Q: What is the target, and where does the binder sit?

A: The target is a protein with a PadR-type transcription regulator N-terminal domain. The site is a mostly helical surface bordered by loops, and a 66-residue minibinder lays two helices against it. All structures and effects described here come from computation, not from experimental measurement.

Q: Here is the target sequence: MRFFPNPFCGRMRRHHPGPHGDGPHGGGPRHGGGRHAAESGWGHEHHERRGGRGGRRGVFEASELRLVLLRLIADEPRHGYDLIRAVEELTGGGYVPSPGVIYPTLSLLEEMGHIAKADAEGARKPFAVTPEGTAQLAQDAATVEALFARLATLATRRAHTDGAPIRRAMENLKAVLMHRLGREGVDADTVHAAVSILDEAAQRIERLP

And the starting binder: SRREATERRLDRLHADFDDAMEELIREFNRRKGAMSPEEQAAFQAQAEPPYREFRRRLAALLAALQ

Computed backbone of the complex, before any changes:
């Protein structure tokens, strides 16, 4: 049986240098906005720019994500889904990469010779770092350290917000807004009243002690 | 034990998903090198249904651990 508390992930939470990427959101379908334009248009500008959840836009350039994944695999062998979860944890939920981002990046790392499937018992054949991958991490150590410092700061910032109750409240609010304002024939007075309620809520939240 | 049996199913589910994604990648990698933006979008679209199914099965197995 293998436990693998990732000691680097634990230590990452104790280091808080600032991130230098864009906003915390990325991933998902490319511009996906066409599918749910109404909720995209109102729902998710409440603190930063939007690229969708788990999306391609986000905290990293492609070369940066490659190094983050390489480091995570060097810390312990991992499957692709484990990497999705590890990046989500590293960002405190701010970036959830999709398989469409992760697996092409893993394929590239494999082609470069930096990772390979490990010999493992049973069905699990996780990716493991190669000597070439270890050498790459050493060459880029300053960049890797800066990237993980950025992620730690993002995670700390998000840890100050209670994620689950706030997410539930936001989903309920979104559903109510779509139901109430998505009807045909909604007049302008109703829309303005809803906006006023939202503005008031924002101001009252901002003034909390 | 039941916990051990469920944990083995979780391991296989993860491995099966990796295998499915790697097979899909091999279809794209026949063209060599990094994917173009168009190829990345096509890969993303083709990866989404199996990812949804994987997550559905994962949730069911985790609930069975309760």
């Amino acid at each position: 049986m293998r436990f693998f508390p990732n000691p680097f992930c634990g230590r990452m939470r104790r280091h808080h240098p600032g991130p230098h990427g864009d906003g915390p959101h990325g991933g998902g379908p490319r511009h996906g906005g066409g599918r749910h334009a109404a909720e995209s248009g109102w729902g998710h500008e409440h603190h930063e720019r939007r690229g969708g959840r788990g999306g391609r836009r986000g905290v990293f350039e492609a070369s940066e994500l490659r190094l983050v994944l390489l480091r995570l695999i060097a810390d312990e062998p991992r499957h692709g889904y484990d990497l999705i979860r590890a990046v989500e944890e590293l960002t405190g939920g701010g970036y959830v990469p999709s398989p469409g981002v992760i697996y092409p990046t893993l394929s590239l790392l494999e082609e470069m010779g930096h990772i390979a499937k490990a010999d493992a018992e049973g069905a699990r054949k996780p990716f493991a770092v190669t000597p070439e991958g270890t050498a790459q991490l050493a060459q880029d150590a300053a960049t890797v350290e800066a990237l993980f410092a950025r992620l730690a700061t993002l995670a700390t910032r998000r840890a100050h917000t209670d994620g689950a109750p706030i997410r539930r409240a936001m989903e309920n609010l979104k559903a109510v807004l779509m139901h109430r304002l998505g009807r045909e024939g909604v007049d302008a007075d109703t829309v303005h009243a809803a906006v006023s309620i939202l503005d008031e809520a924002a101001q009252r939240i901002e003034r909390l002690p | 034990s039941r916990r051990e049996a469920t944990e083995r199913r979780l391991d296989r589910l993860h491995a099966d998903f990796d295998d499915a994604m790697e097979e899909l990648i091999r279809e794209f990698n026949r063209r060599k090198g990094a994917m173009s933006p168009e190829e990345q979008a096509a890969f993303q679209a083709q990866a989404e249904p199996p990812y949804r199914e994987f997550r559905r099965r994962l949730a069911a197995l985790l609930a069975a651990l309760q």

Each candidate is compared with the parent sequence, the best design so far. What does the binder replacement M21R do?

A: Predicted affinity decreases sharply. M21, in the binder's first helix, rests against target Y103, and with arginine there no reliable binding position emerges. A flexible, nonpolar side chain probably suits that aromatic ring better than a charged one in this parent sequence.

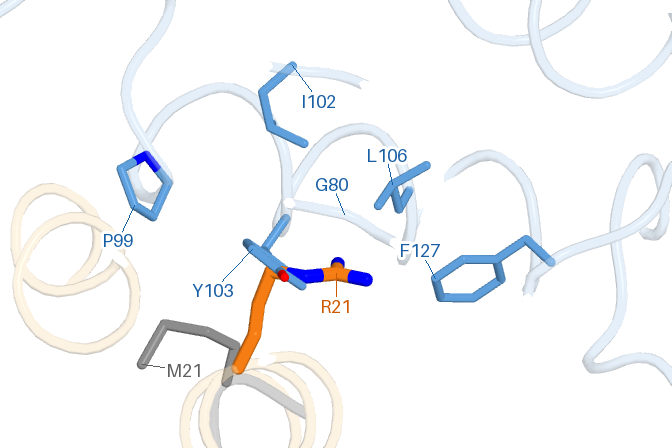
M21R is laid onto the parent sequence's pose near target P99, Y103 and L106, with the old side chain gray, the new one orange and target residues blue. The close-ups each come from a single predicted structure, whose polar contacts are dashed; some don't hold up in repeat predictions, and the text doesn't count them.

Q: What about Q44S+L58F?

A: The pair is strongly disfavored by the calculation. In the binder's second helix, Q44 hydrogen-bonds to target S98 and touches target G100, while L58 lies against target Y81. The candidate cannot be placed with confidence, and this pair alone does not show how much each replacement costs.

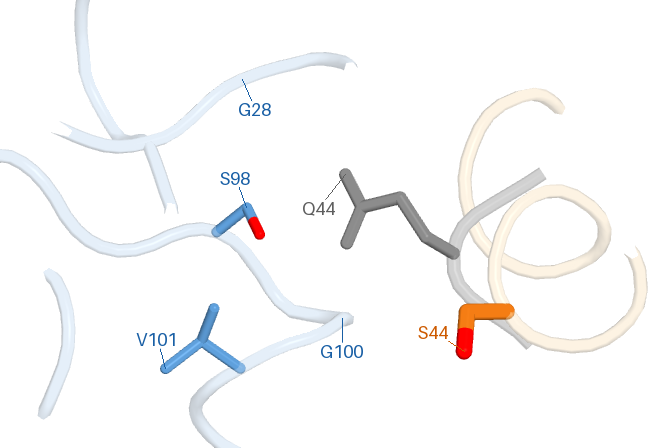
Q44S is overlaid on the parent sequence's pose beside target S98, G100 and V101.

Q: And Q44V+Y51L?

A: This is expected to be a much weaker binder. Valine cannot make the side-chain hydrogen bond of binder Q44, and leucine lacks the broad ring that binder Y51 sets against target Y81, I84 and P99. Either loss could matter, but there is no dependable complex to inspect.

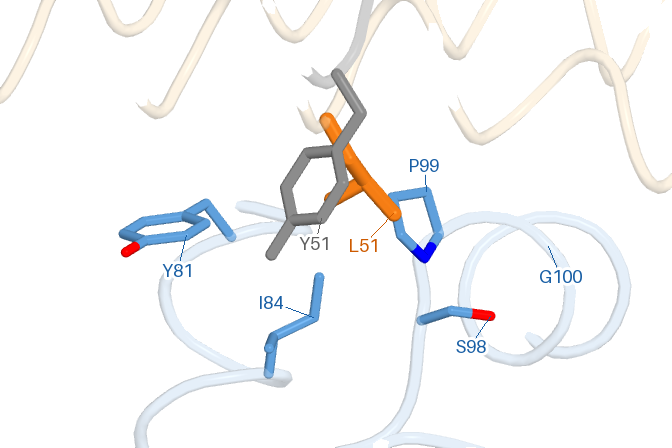
Y51L is laid onto the parent sequence's pose among target Y81, I84 and P99.

Q: How does Q44S fare alone?

A: It is predicted to impair binding. The binder adopts a different pose, in which S44 leaves target S98 and G100 and meets target W42 through packing and a backbone hydrogen bond. Serine may be too short to hold the original arrangement.

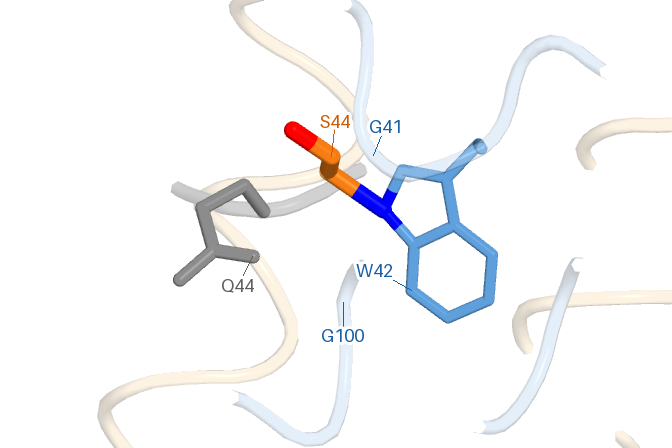
Q44S is shown near target G41, W42 and G100, with the old binder laid onto the new pose.

Q: What happens with M21K?

A: There is a large decrease in predicted affinity. As with arginine, no convincing complex forms once the methionine against target Y103 is replaced, which suggests that this spot takes a positive charge poorly. The starting binder is still the parent sequence.

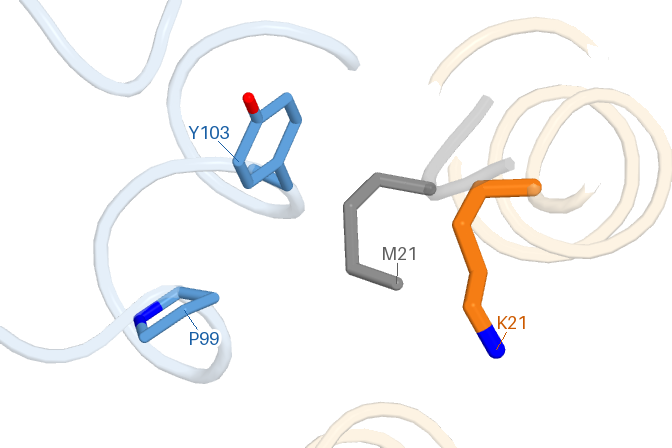
M21K is overlaid on the parent sequence's pose beside target P99 and Y103.

Q: What about H14R+E22W?

A: Predicted affinity increases greatly, and this becomes the parent sequence. Both positions are in the first helix. Binder R14 lies against target Y81, as the histidine did. Binder position 22 gives up a salt bridge to target K117, and the tryptophan instead covers target Y103, L106, S107 and F127.

The pose shifts: binder D18 gains a hydrogen bond to the target Y81 backbone and binder M21 reaches target P99, while binder A15, F17 and Y51 lose contact with target A123, Y103 and Y81, respectively. Covering a largely hydrophobic patch is a plausible benefit, though neither replacement can be credited alone.

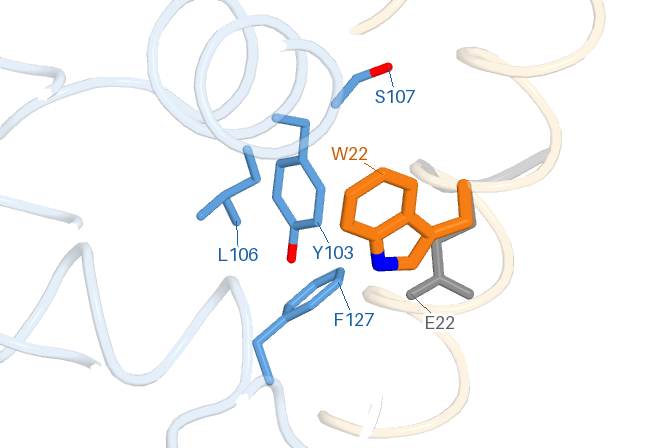
E22W is shown with target Y103, L106, S107 and F127, with the old binder laid onto the new pose.

Q: And W22M, at that same position?

A: It is favored by the calculation and is carried forward. Methionine touches the same target residues as tryptophan, but the binder resettles. Its R14 leaves target Y81 to lie against target H79 and form a salt bridge with target D82, and its D16 pairs with target R124. The recently gained contacts of binder D18 and M21 disappear. A slimmer, flexible side chain may cover the patch while letting these charges meet.

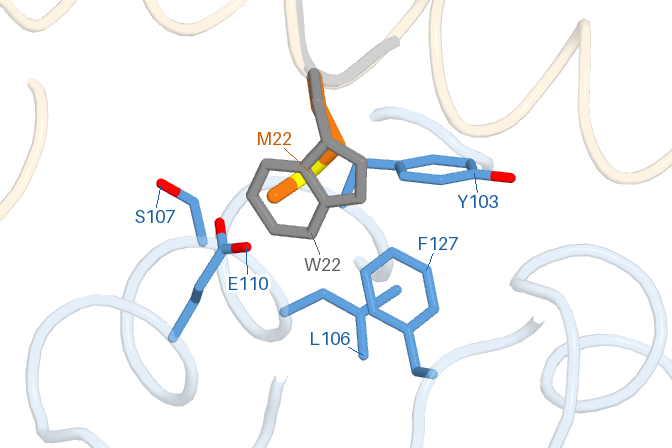
W22M is shown among target Y103, L106, S107, E110 and F127, with the old binder superposed on the new pose.

Q: What does D11H+M21E do?

A: It is predicted to impair binding severely. In the parent sequence, D11 hydrogen-bonds to target H79 and M21 touches target Y103, whereas the candidate has no trustworthy pose. Disturbing that bond, putting a charge beside the ring, or both could be responsible.

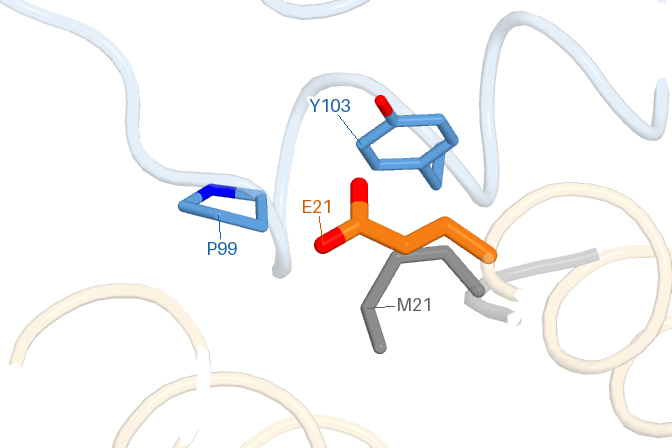
M21E is laid onto the parent sequence's pose next to target P99 and Y103.

Q: How about F43Y?

A: Predicted affinity decreases. F43, in the binder's second helix, sits against target G100, Y103 and P104, but the tyrosine keeps no consistent contact. Its added hydroxyl may fit this mostly nonpolar surface poorly. As the pose shifts, binder Q44 stops packing against target G100, and a new salt bridge from binder R26 to target E110 apparently does not compensate.

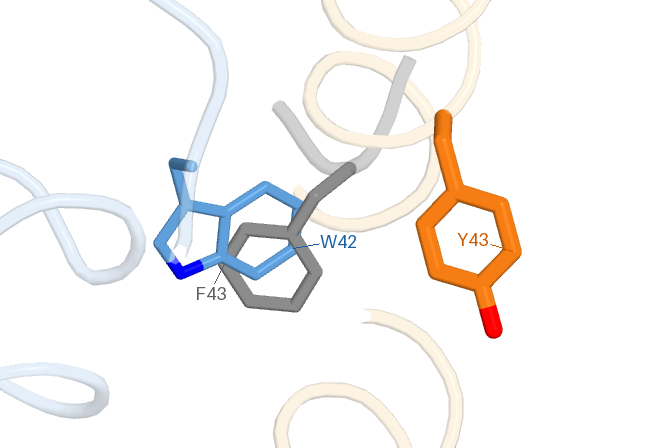
F43Y is shown with target W42, with the old binder laid onto the new pose.

Q: What happens with I25G?

A: The candidate is expected to be a stronger binder and becomes the parent sequence. I25, in the binder's first helix, presses against target Y103, P104 and S107, which glycine only grazes. In the shifted pose, binder M22 and R26 make backbone hydrogen bonds to target S107, and M22 also reaches target E110, although binder F43 loses target G100 and P104. Glycine usually costs helix stability, but here removing the side chain seems to let the helix approach more closely.

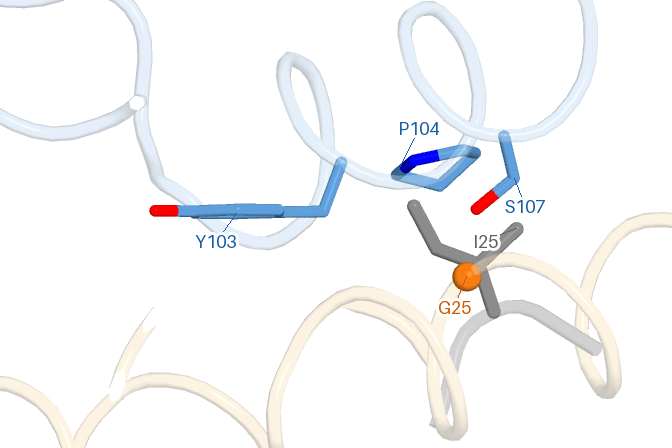
I25G faces target Y103, P104 and S107, with the old binder superposed on the new pose.

Q: And R12E+L58M?

A: Predicted affinity is essentially unchanged, so the parent sequence stays. Binder R12 sits near the like charge of target R124. Glutamate removes that apparent repulsion but finds no lasting partner. Binder M58 lies against target Y81 just as leucine does, suggesting that either nonpolar side chain serves, even as the pose shifts.

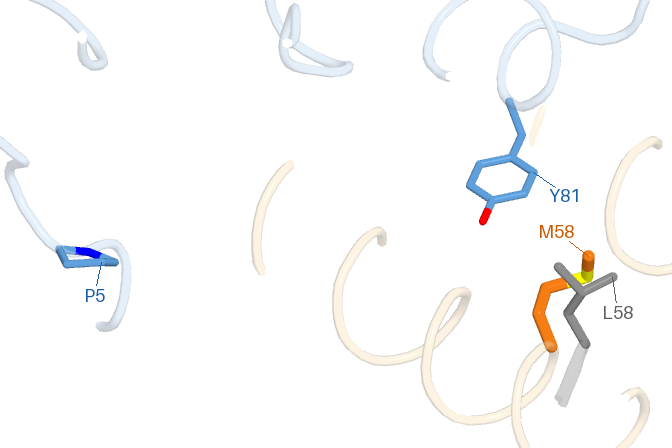
L58M is shown near target P5 and Y81.

Q: What about A15E+L62D?

A: The calculation has no clear preference, and neither replacement is kept. Binder A15 touches only target R124. With a shift in pose, E15 hydrogen-bonds to target H79 and the target K125 backbone, forms a salt bridge with target K117, and lies along the target loop from A123 to K125. Binder position 62 has no stable contact either way. The added contacts do not explain the flat result.

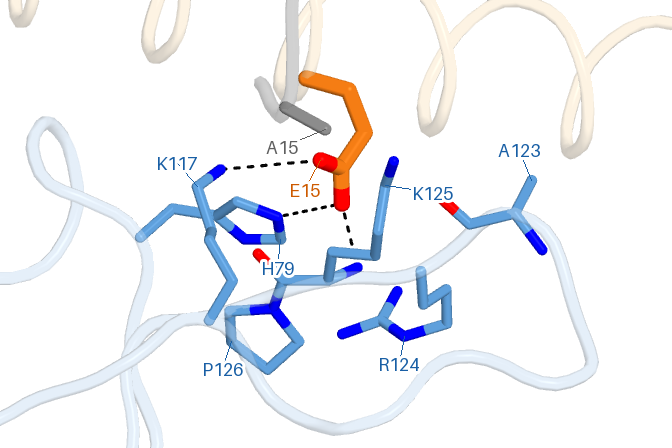
A15E is shown among target H79, K117, A123, R124 and K125.

Q: How does N29I fare?

A: It is predicted to leave binding about the same and is not carried forward. Binder N29 touches target P104 and hydrogen-bonds to its backbone. Isoleucine keeps only the packing, in a shifted pose, so nonpolar contact with the proline may make up for the lost bond.

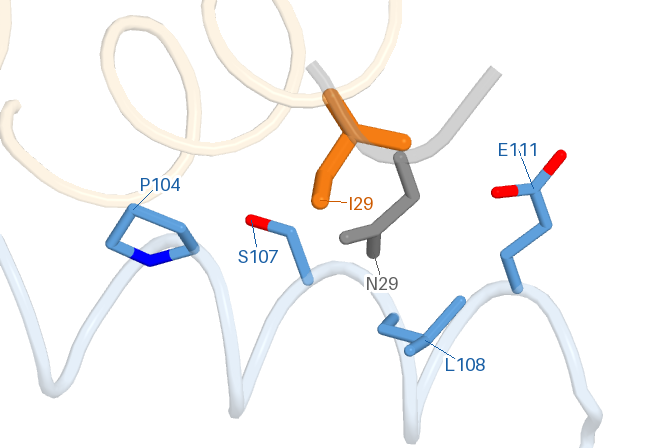
N29I is shown near target P104, S107, L108 and E111.

Q: What does F17L+M21E do?

A: Predicted affinity holds roughly level, and the parent sequence is retained. Binder F17 rests on target Y103, while leucine only brushes target Y81 and Y103 as the pose shifts. Binder E21 still lies against target Y103, presumably through its methylene groups. Glutamate can therefore be tolerated here, despite the result for D11H+M21E. Both the accompanying replacement and the parent sequence differ, so the cause of the contrast is unresolved.

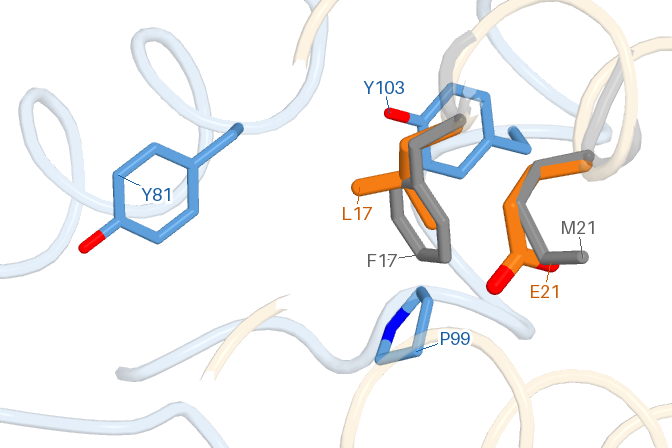
F17L+M21E is shown with target Y81, P99 and Y103, with the old binder laid onto the new pose.

Q: And G25N+Y51V?

A: This pair is disfavored by the calculation. Binder N25 touches target W42 and P104 and hydrogen-bonds to target S107. However, the shifted binder loses the backbone bonds from its M22 and R26 to that serine, and its M22 leaves target E110. Binder V51 keeps target P99 but not Y81 or I84. New packing of binder R14 against target D82, and of binder M21 and L24 against target W42, appears insufficient. Added bulk at 25, lost bulk at 51, or both may account for the decline.

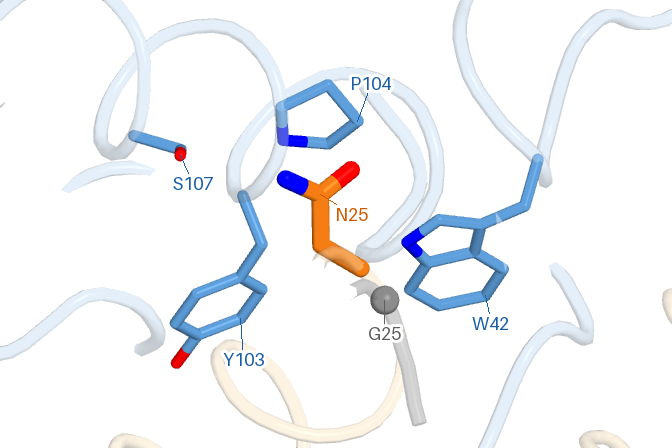
G25N is shown beside target W42, Y103, P104 and S107, with the old binder superposed on the new pose.

Q: Which candidate ranks highest overall?

A: The one carrying H14R+E22M+I25G relative to the start. It has a confidently modelled interface and is expected to be a much stronger binder than the starting design. Its sequence is: SRREATERRLDRLRADFDDAMMELGREFNRRKGAMSPEEQAAFQAQAEPPYREFRRRLAALLAALQ

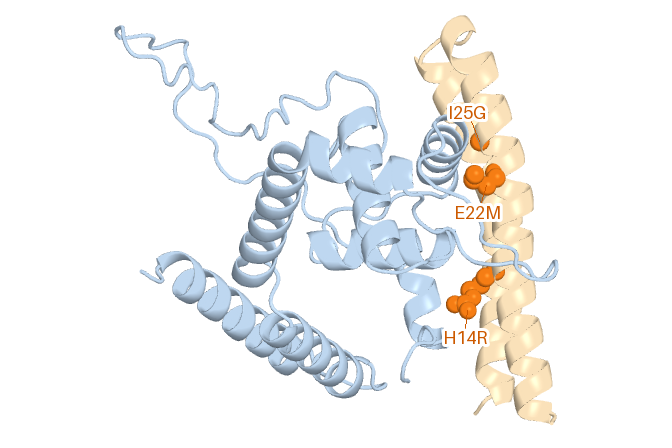
The whole final complex shows the target in pale blue and the binder in pale orange, with the side chains that differ from the start as orange spheres.

Q: What does this target want from a binder?

A: Along the binder's first helix, the predictions favor nonpolar side chains around target Y103. Methionine is preferred to tryptophan at 22, where it also covers target L106 and F127, and methionine suits 21. Glycine is preferred to isoleucine at 25, apparently leaving room for backbone bonds to target S107. Polar contacts border this patch: binder R14 pairs with target D82, binder D18 with target H79 and Y103, binder D16 and D19 with target R124, and binder R26 with target E110.

On the second helix, they favor keeping phenylalanine at 43, glutamine at 44 beside target G100, and large aromatic or nonpolar side chains at 51, 54 and 58 around target Y81, although the evidence at these three positions comes only from contacts and paired replacements.

They argue against a positive charge at binder position 21, tyrosine at 43 and serine at 44, and suggest caution about shrinking 51. Extra contacts alone, like those of binder E15, need not increase predicted affinity.